Side-chain changes in a minibinder against a Verticiella OB-fold protein

The target is a ChsH2 C-terminal OB-fold domain-containing protein from Verticiella, and the sequence used may represent one domain of it. The site consists of several β-strands and their neighbouring loops, with a mixture of hydrophobic, polar and charged side chains. The binder has 84 residues.

Target sequence: MTQPADPVQPAMYVDAGDGTLDLLFLECGHCGSLSFPASAYGCRQCGAPAEAGRTARRPGRARLRQFATVHQNLSPALPAPYVVGELELAPGLVEEGVLGVADEAGLQPGMAMRAVPVTTADGRYACRFVPAGEAA

Starting binder sequence: GPPELDLSEEEAEEFGEEIYEEGKKEADDPDEPNAKLLRVLEEDGSEKFYVLRRPKDKTADPYRIKEEHADYFEELLGSSYLIL

In silico complex, binder last:
Amino acid sequence: MTQPADPVQPAMYVDAGDGTLDLLFLECGHCGSLSFPASAYGCRQCGAPAEAGRTARRPGRARLRQFATVHQNLSPALPAPYVVGELELAPGLVEEGVLGVADEAGLQPGMAMRAVPVTTADGRYACRFVPAGEAA
Amino acid sequence: GPPELDLSEEEAEEFGEEIYEEGKKEADDPDEPNAKLLRVLEEDGSEKFYVLRRPKDKTADPYRIKEEHADYFEELLGSSYLIL
Repeated sequence: MTQPADPVQPAMYVDAGDGTLDLLFLECGHCGSLSFPASAYGCRQCGAPAEAGRTARRPGRARLRQFATVHQNLSPALPAPYVVGELELAPGLVEEGVLGVADEAGLQPGMAMRAVPVTTADGRYACRFVPAGEAA
Repeated sequence: GPPELDLSEEEAEEFGEEIYEEGKKEADDPDEPNAKLLRVLEEDGSEKFYVLRRPKDKTADPYRIKEEHADYFEELLGSSYLIL
């Protein structure tokens, strides 16, 4: 039996098995707030250390805020050009993700987005955020 | 990718002030500049740090900065991880 493919960023997401990705958060044991990624050193809300929390796995849903096209490679796994979006993953929890789009056409602030896997050249999977539609 | 800027502490502060002020002029919210510290987590567990500018009429302008300046830029601009 072949082993499941590995994520490029194992602290940030995992294959949900249904064509989407789940995101991995640190859930604070003191206040219950989510921090990102699961390997965060402590709670973004109350400052409790990471040892007081646990990994929380959630569907890879996000709301798109700002976005722009990047023309420089910020990682060997990410050849330019690509669109980077500012994504609200939970209330007040904002990170950046690579959007699974060819260009900025059709993107609007406030769009619902969903994390999906894309296979990299070495057989691992990376994360892209694609438009999810309002019904999701 | 972009080469790491070799800035002194004073030069990093001057650069940050310029980025913050320029970002405020372009932002819809004057208290929220159009720039942030972007953290790129590498496969070996290390991080690369960039100041990512999002000018209204231009593509993003990432500037790679030294790890020793990351706390300053995070405090000034806020930070996010880049999910790859």

All structures and effects on binding described here are computed, not measured. Each design is compared with its parent sequence, the best one so far, and its changes are carried forward only where stated. Changed residues always belong to the binder, and target residues are identified as such.

1. G1A+L52T+I83V. In the parent sequence, Ile83 rests against target Tyr13, Phe36, Cys127 and Phe129, while Gly1 and Leu52 make little or no contact. Predicted affinity falls. Val83 keeps the same neighbours, but binder Ala60 loses its backbone hydrogen bond to target Thr69. That loss, or looser filling by the smaller side chains, may be responsible.

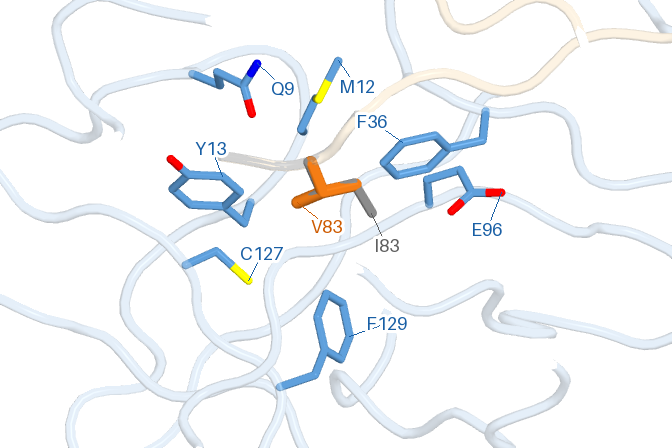
I83V near target Tyr13, Phe36 and Phe129, with the old side chain in gray, the new one in orange and target residues in blue. The close-ups each come from a single predicted structure, whose polar contacts are dashed; the text goes by what most predictions agree on, which may be fewer bonds.

2. R54I+Y81Q. Arg54 lies along target Gln66, Phe67 and Ala68 and forms a salt bridge with target Glu96; Tyr81 contacts target Met12 and Pro37. Predicted affinity is essentially unchanged. Ile54 only grazes the target, while Gln81 keeps the backbone bonds to target Glu95 and Glu96. A new hydrogen bond from binder Asn34 to target Gln66 may offset the lost contacts.

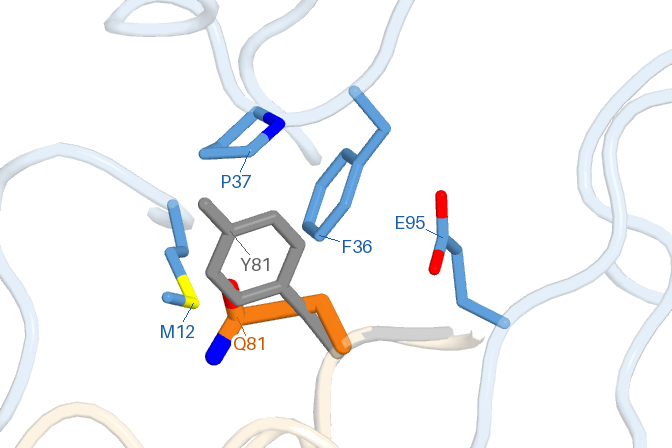
Y81Q beside target Met12, Phe36 and Pro37.

3. P2V+Y50L+L84T. Pro2 and Tyr50 both touch target Leu74, and Leu84 lies against target Gln9 and Leu78. The design is predicted to bind about as well as its parent. Val2 makes a backbone bond with target Asn73, Leu50 preserves the tyrosine's contact, and Thr84 hydrogen-bonds to target Gln9. Polar contacts appear to make up for lost packing.

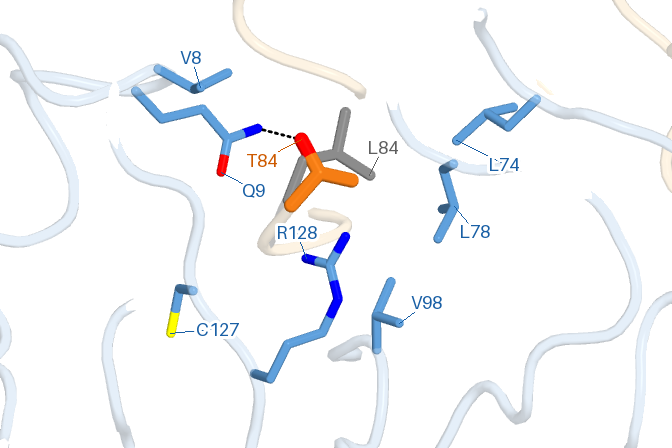
L84T with target Gln9, Leu78 and Arg128.

4. K36R+E43Q. Lys36 forms salt bridges with target Glu86 and Glu96, as Glu43 does with target Arg124. Predicted affinity holds steady. Both new side chains make only marginal contact, which suggests that these ion pairs add little net stability, as is common where water competes for the charges.

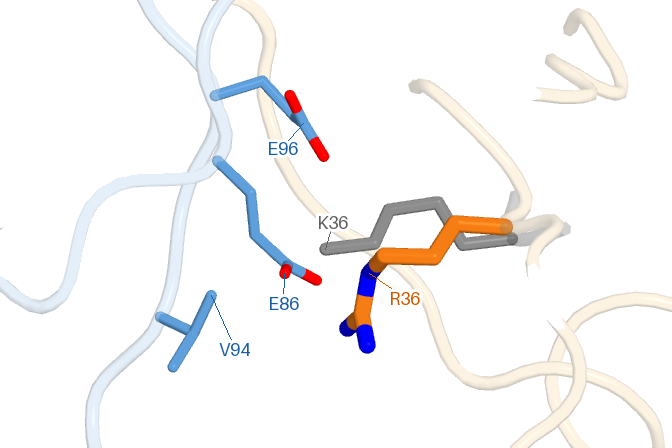
K36R near target Glu86, Val94 and Glu96.

5. N34Y+L41Y. Asn34 brushes target Gln66, and Leu41 sits against target Met12. There is no appreciable shift in predicted affinity. Neither tyrosine engages the target firmly, but new hydrogen bonds from binder Pro33 and Glu42 to target Gln66 and Ser75, respectively, may compensate.

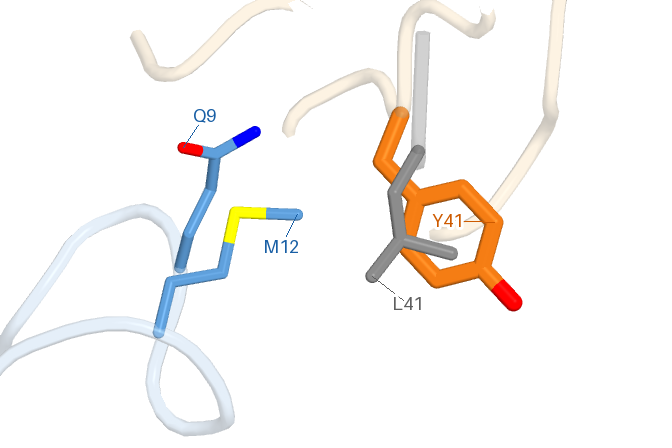
L41Y beside target Gln9 and Met12.

6. Y50I+S80F+I83L. Tyr50 touches target Leu74, Ser80 hydrogen-bonds to the backbone of target Val94, and Ile83 occupies the hydrophobic patch around target Phe36. Predicted affinity falls sharply. The binder cannot be placed reliably, so its new contacts are unknown. Replacing a small hydroxyl side chain with a bulky ring could disturb the terminal strand, but the three effects cannot be separated.

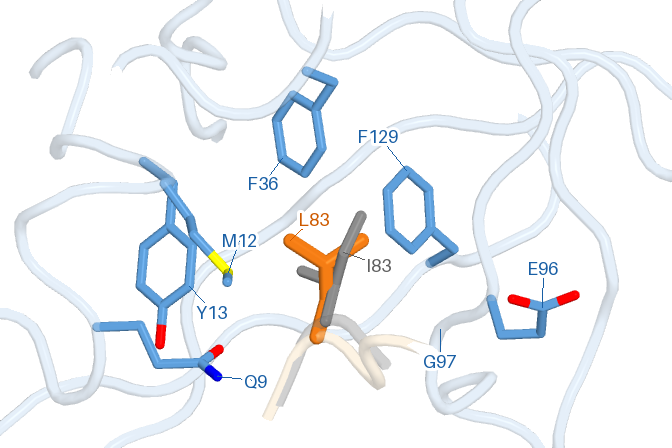
I83L with target Tyr13, Phe36 and Phe129.

7. L41Y+L84Y. Leu41 contacts target Met12, and Leu84 contacts target Gln9 and Leu78. Predicted affinity rises, and this design becomes the parent sequence. Tyr41 retains the methionine contact, Tyr84 additionally reaches target Val8, Ser75 and Ala77, and binder Glu42 hydrogen-bonds to target Ser75. Broader coverage of the target loops by the terminal ring is a plausible contributor.

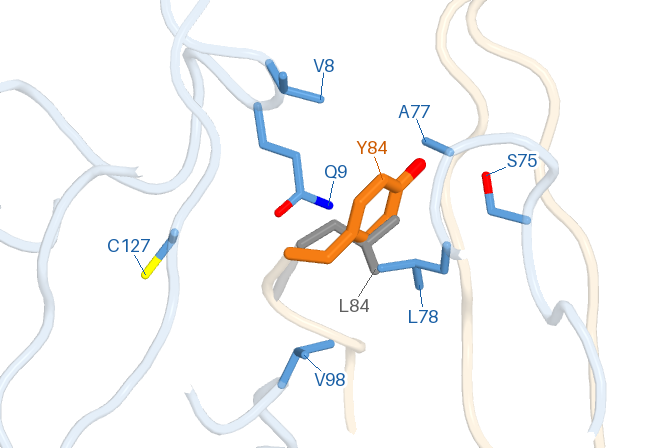
L84Y among target Val8, Gln9, Ser75, Ala77 and Leu78.

8. E42Y+E43Q+Y81Q. Glu42 bonds to target Ser75, Glu43 pairs with target Arg124, and Tyr81 covers target Met12 and Pro37. The design is predicted to bind much more weakly. The binder docks differently, with Tyr42 and Gln43 against target Phe67 and Gln81 stripped of its backbone bonds. E43Q and Y81Q are tolerated in designs 4 and 2, so E42Y or the combined loss of contacts is the likelier cause.

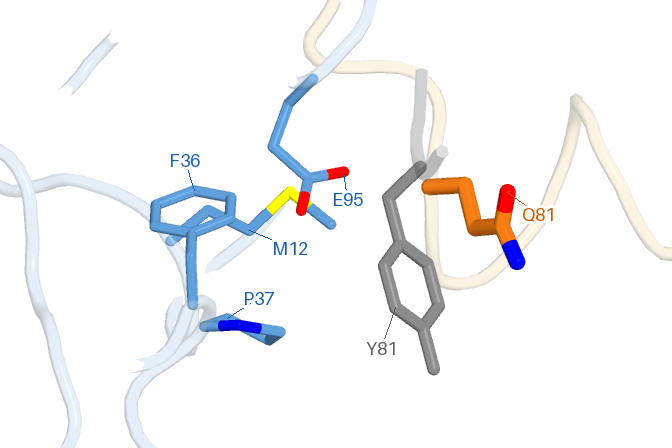
Y81Q with target Met12, Pro37 and Glu95.

9. P55F+P62I+Y84L. Pro55 has no stable contact, Pro62 touches target Gln72 and Leu74, and Tyr84 spans the loops around target Gln9 and Leu78. Predicted affinity increases, and all three changes are carried forward. Ile62 lies against target Val70 and Gln72 and bonds to the latter through its backbone, while binder Lys58 gains a backbone bond with target Thr69. Unlike proline, isoleucine has an amide hydrogen and favors strands, so better strand pairing may outweigh the loss of the terminal ring.

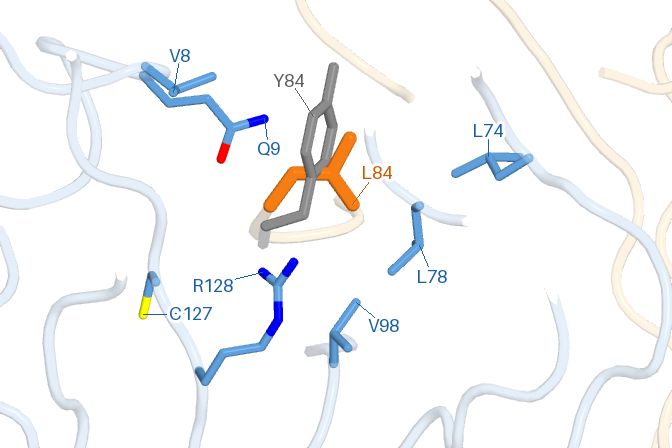
Y84L near target Gln9, Leu74 and Leu78.

10. L38N+Y41F+A60V. Leu38 rests on target Glu96, Tyr41 skims target Gln9 and Ser39, and Ala60 pairs with the backbone of target Thr69. Predicted affinity decreases. Phe41 reaches target Met12 and Val60 reaches target Val70, but position 60 loses its backbone bond and Asn38 makes little contact. The added hydrophobic contacts apparently do not repay these losses.

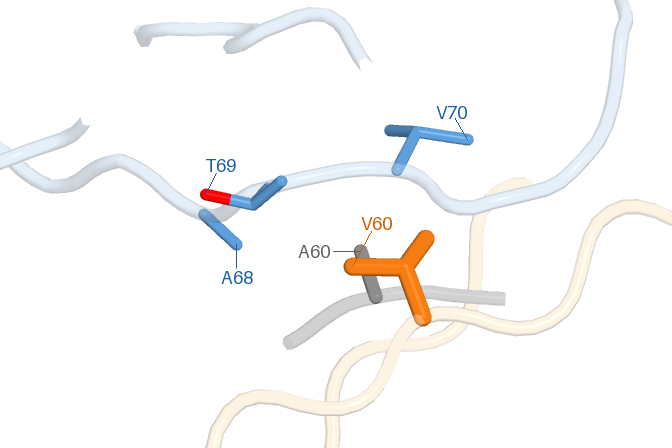
A60V alongside target Ala68, Thr69 and Val70.

11. N34H+Y50H. In this parent, Asn34 hydrogen-bonds to target Gln66 and Tyr50 leans on target Leu74. The design is predicted to bind more weakly. His34 has no stable partner, and binder Arg54 loses its bond to the backbone of target Val84. His50 still meets the leucine, although a smaller, more polar ring may cover it less well.

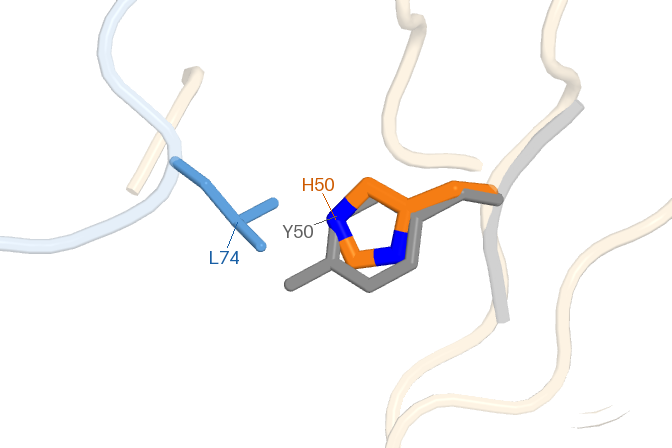
Y50H next to target Leu74.

12. Y41F+R54A+A60D. Tyr41 makes only glancing contacts, Arg54 links target Gln66, Phe67, Ala68, Val84 and Glu96, and Ala60 bonds to target Thr69. A large decrease in predicted affinity follows. All three new residues scarcely reach the target, and binder positions 58 and 60 both lose their bonds to target Thr69. Losing the arginine contacts and the adjacent strand pairing together probably explains the size of the effect.

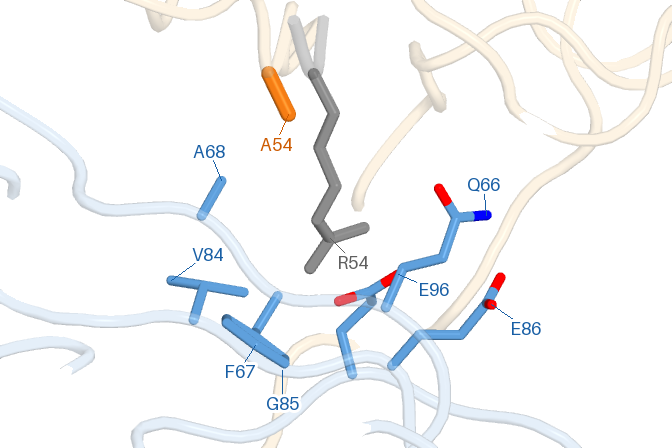
R54A with target Gln66, Ala68, Val84 and Glu96.

13. Y41L+R53L. Tyr41 lightly touches target Gln9 and Ser39, and Arg53 has no lasting target contact. This design is predicted to bind more tightly and becomes the parent sequence. Leu41 settles against target Met12, a suitable nonpolar partner, while Leu53 stays off the interface. The restored packing may help, although an effect of Leu53 on the binder's own fold is also possible.

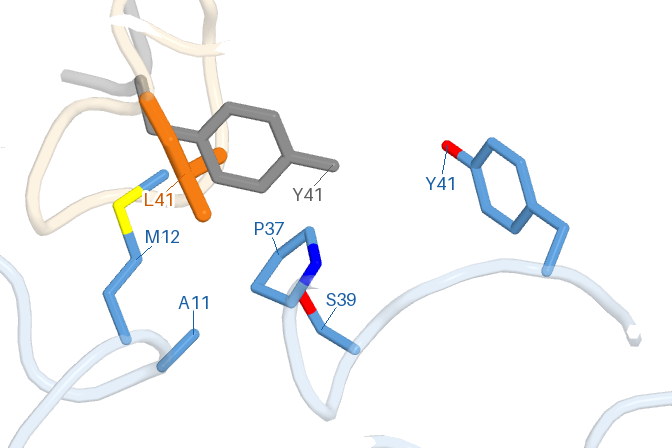
Y41L near target Ala11, Met12, Pro37 and Ser39.

14. R54K+K58P. Arg54 contacts target Gln66, Ala68, Val84 and Glu96, and Lys58 shares a backbone bond with target Thr69. Predicted affinity falls steeply. Lys54 keeps only the salt bridge to target Glu96, and Pro58 makes no stable contact. Lysine lacks arginine's broad hydrogen-bonding group and proline tends to interrupt strands, so either change could contribute.

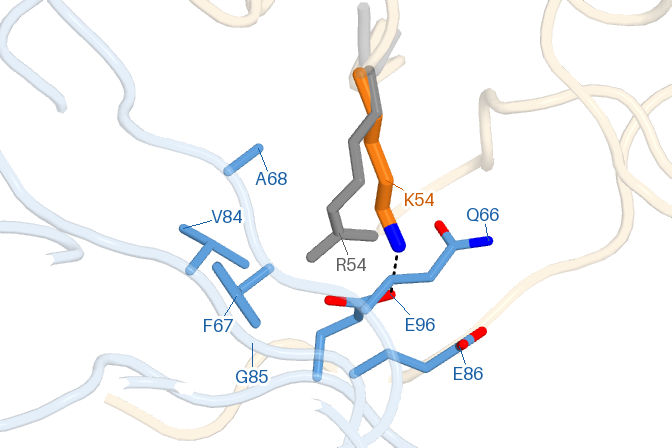
R54K beside target Gln66, Val84 and Glu96.

15. R54D+S80K+Y81V. Arg54 pairs with target Glu96, Ser80 bonds to target Val94, and Tyr81 lies on target Met12, Pro37 and Glu95. Predicted affinity decreases. Asp54 only hydrogen-bonds to target Gln66, Lys80 gains a salt bridge with target Glu86, and Val81 exchanges target Pro37 for Phe36. The new ion pair may be too little to offset replacing arginine with an acid near this acidic surface.

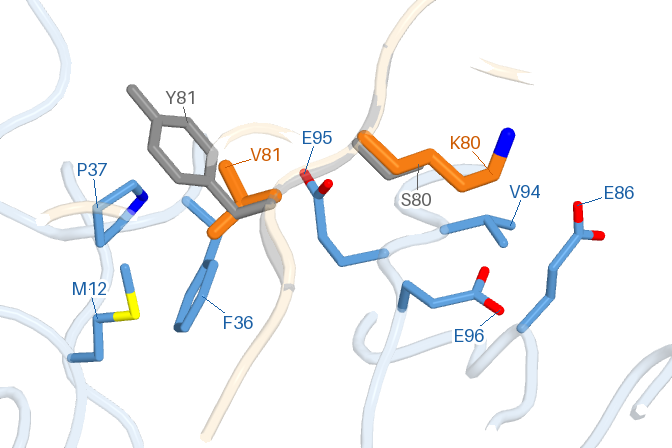
Y81V and S80K with target Met12, Phe36, Glu86 and Glu95.

16. P2V+I83L. Pro2 touches target Leu74, and Ile83 sits among target Tyr13, Phe36, Cys127 and Phe129. Predicted affinity stays about level. Val2 adds a backbone bond to target Asn73, and Leu83 keeps all those neighbours except the tyrosine. The patch seems to accept leucine, making I83L alone an unlikely explanation for design 6.

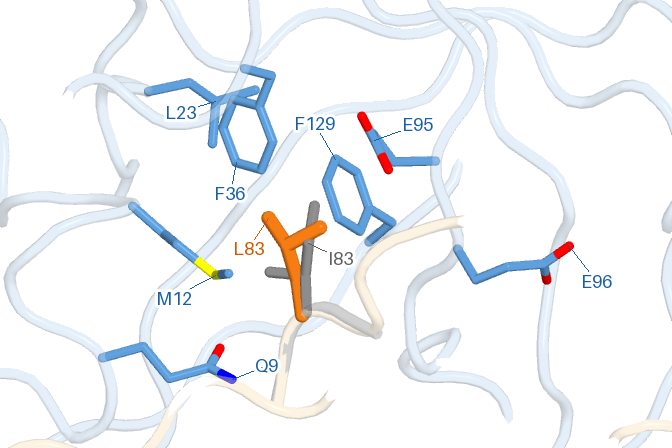
I83L near target Met12, Phe36 and Phe129.

17. L38A+L84M. Leu38 contacts target Glu96, and Leu84 contacts target Leu74. Binding is predicted to be comparable to that of the parent sequence. Ala38 loses its contact, but binder Leu52 now meets target Glu96 and may stand in for it. Met84 extends to target Leu78 while giving up a backbone bond with target Cys127.

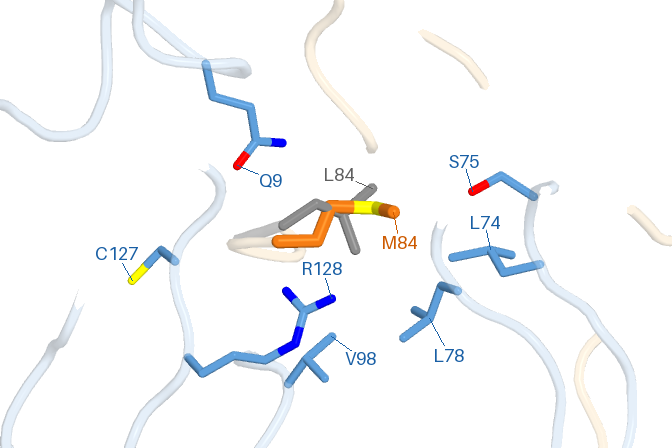
L84M with target Leu74, Leu78 and Cys127.

18. R54L+D57Y+T59N. Arg54 bonds to target Val84 and Glu96, Asp57 grazes target Glu104, and Thr59 rests on target His71. The design is predicted to bind far more weakly. No reliable arrangement of the complex emerges, so contacts cannot explain the result. As in designs 12 and 14, altering Arg54 together with the following strand may be the cause.

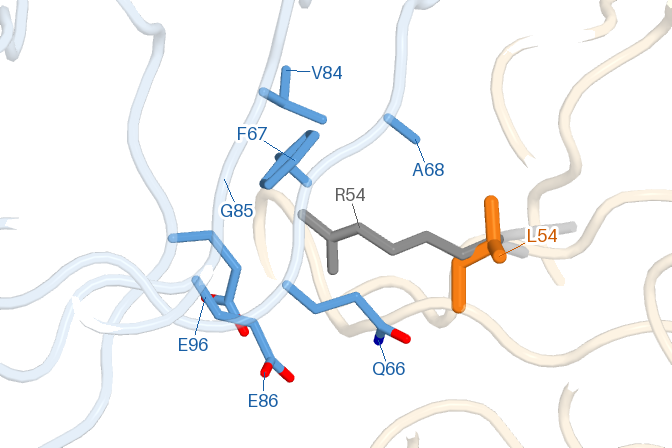
R54L with target Gln66, Ala68, Val84 and Glu96.

19. E17R+L84I. Glu17 lies in a helix without stable target contact, while Leu84 touches target Leu74. Predicted affinity is little altered. Arg17 also stays clear of the target, and Ile84 shifts onto target Gln9. Its backbone bonds to target Gln9 and Tyr13 persist, as with every residue tried here, which may explain the tolerance of this position.

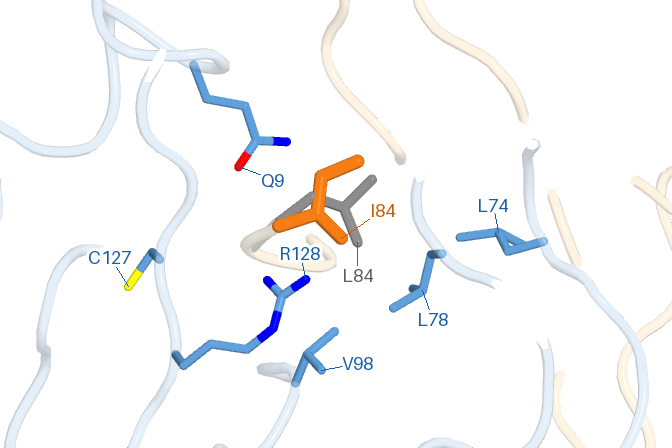
L84I beside target Gln9, Leu74 and Leu78.

The best sequence overall is design 13, which is predicted to bind much more tightly than the start. Because positions 41 and 84 both return to leucine, its net changes are R53L+P55F+P62I. Of these three residues, only Ile62 steadily contacts the target.

Final binder sequence: GPPELDLSEEEAEEFGEEIYEEGKKEADDPDEPNAKLLRVLEEDGSEKFYVLLRFKDKTADIYRIKEEHADYFEELLGSSYLIL

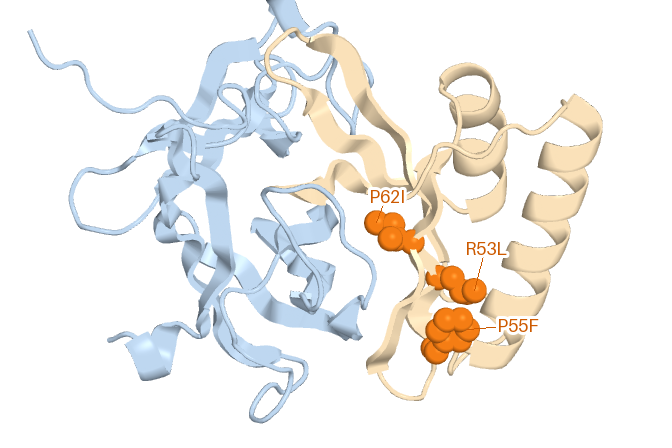
The final complex, with the target in pale blue, the binder in pale orange and side chains that differ from the start as orange spheres.

The predictions favor a binder that pairs its backbone with the target in two places. In the first, binder residues 80 to 84 run along target Val94 to Gly97. The favored pattern is a small hydrogen-bonding serine at 80, tyrosine at 81 over target Met12, and isoleucine or leucine at 83 against target Phe36 and Phe129, while position 84 accepts varied side chains. In the second, binder residues 58 to 62 follow target Thr69 to Gln72, with a small alanine at 60 and a hydrophobic, strand-forming isoleucine at 62.

Between these strands, the predictions favor arginine at binder position 54, which combines packing, a hydrogen bond to the backbone of target Val84 and a salt bridge with target Glu96. Its replacement is tolerated only in design 2, on the starting sequence. Binder Leu41, Tyr50 and Asn34 add support at target Met12, Leu74 and Gln66, whereas the salt bridges of binder Lys36 and Glu43 appear dispensable. Changes to avoid include proline at 58, larger or acidic residues at 60, a bulky ring at 80 and, above all, replacing Arg54 while disturbing the strand that follows it. Every design combines several changes, so these single-position preferences remain inferences.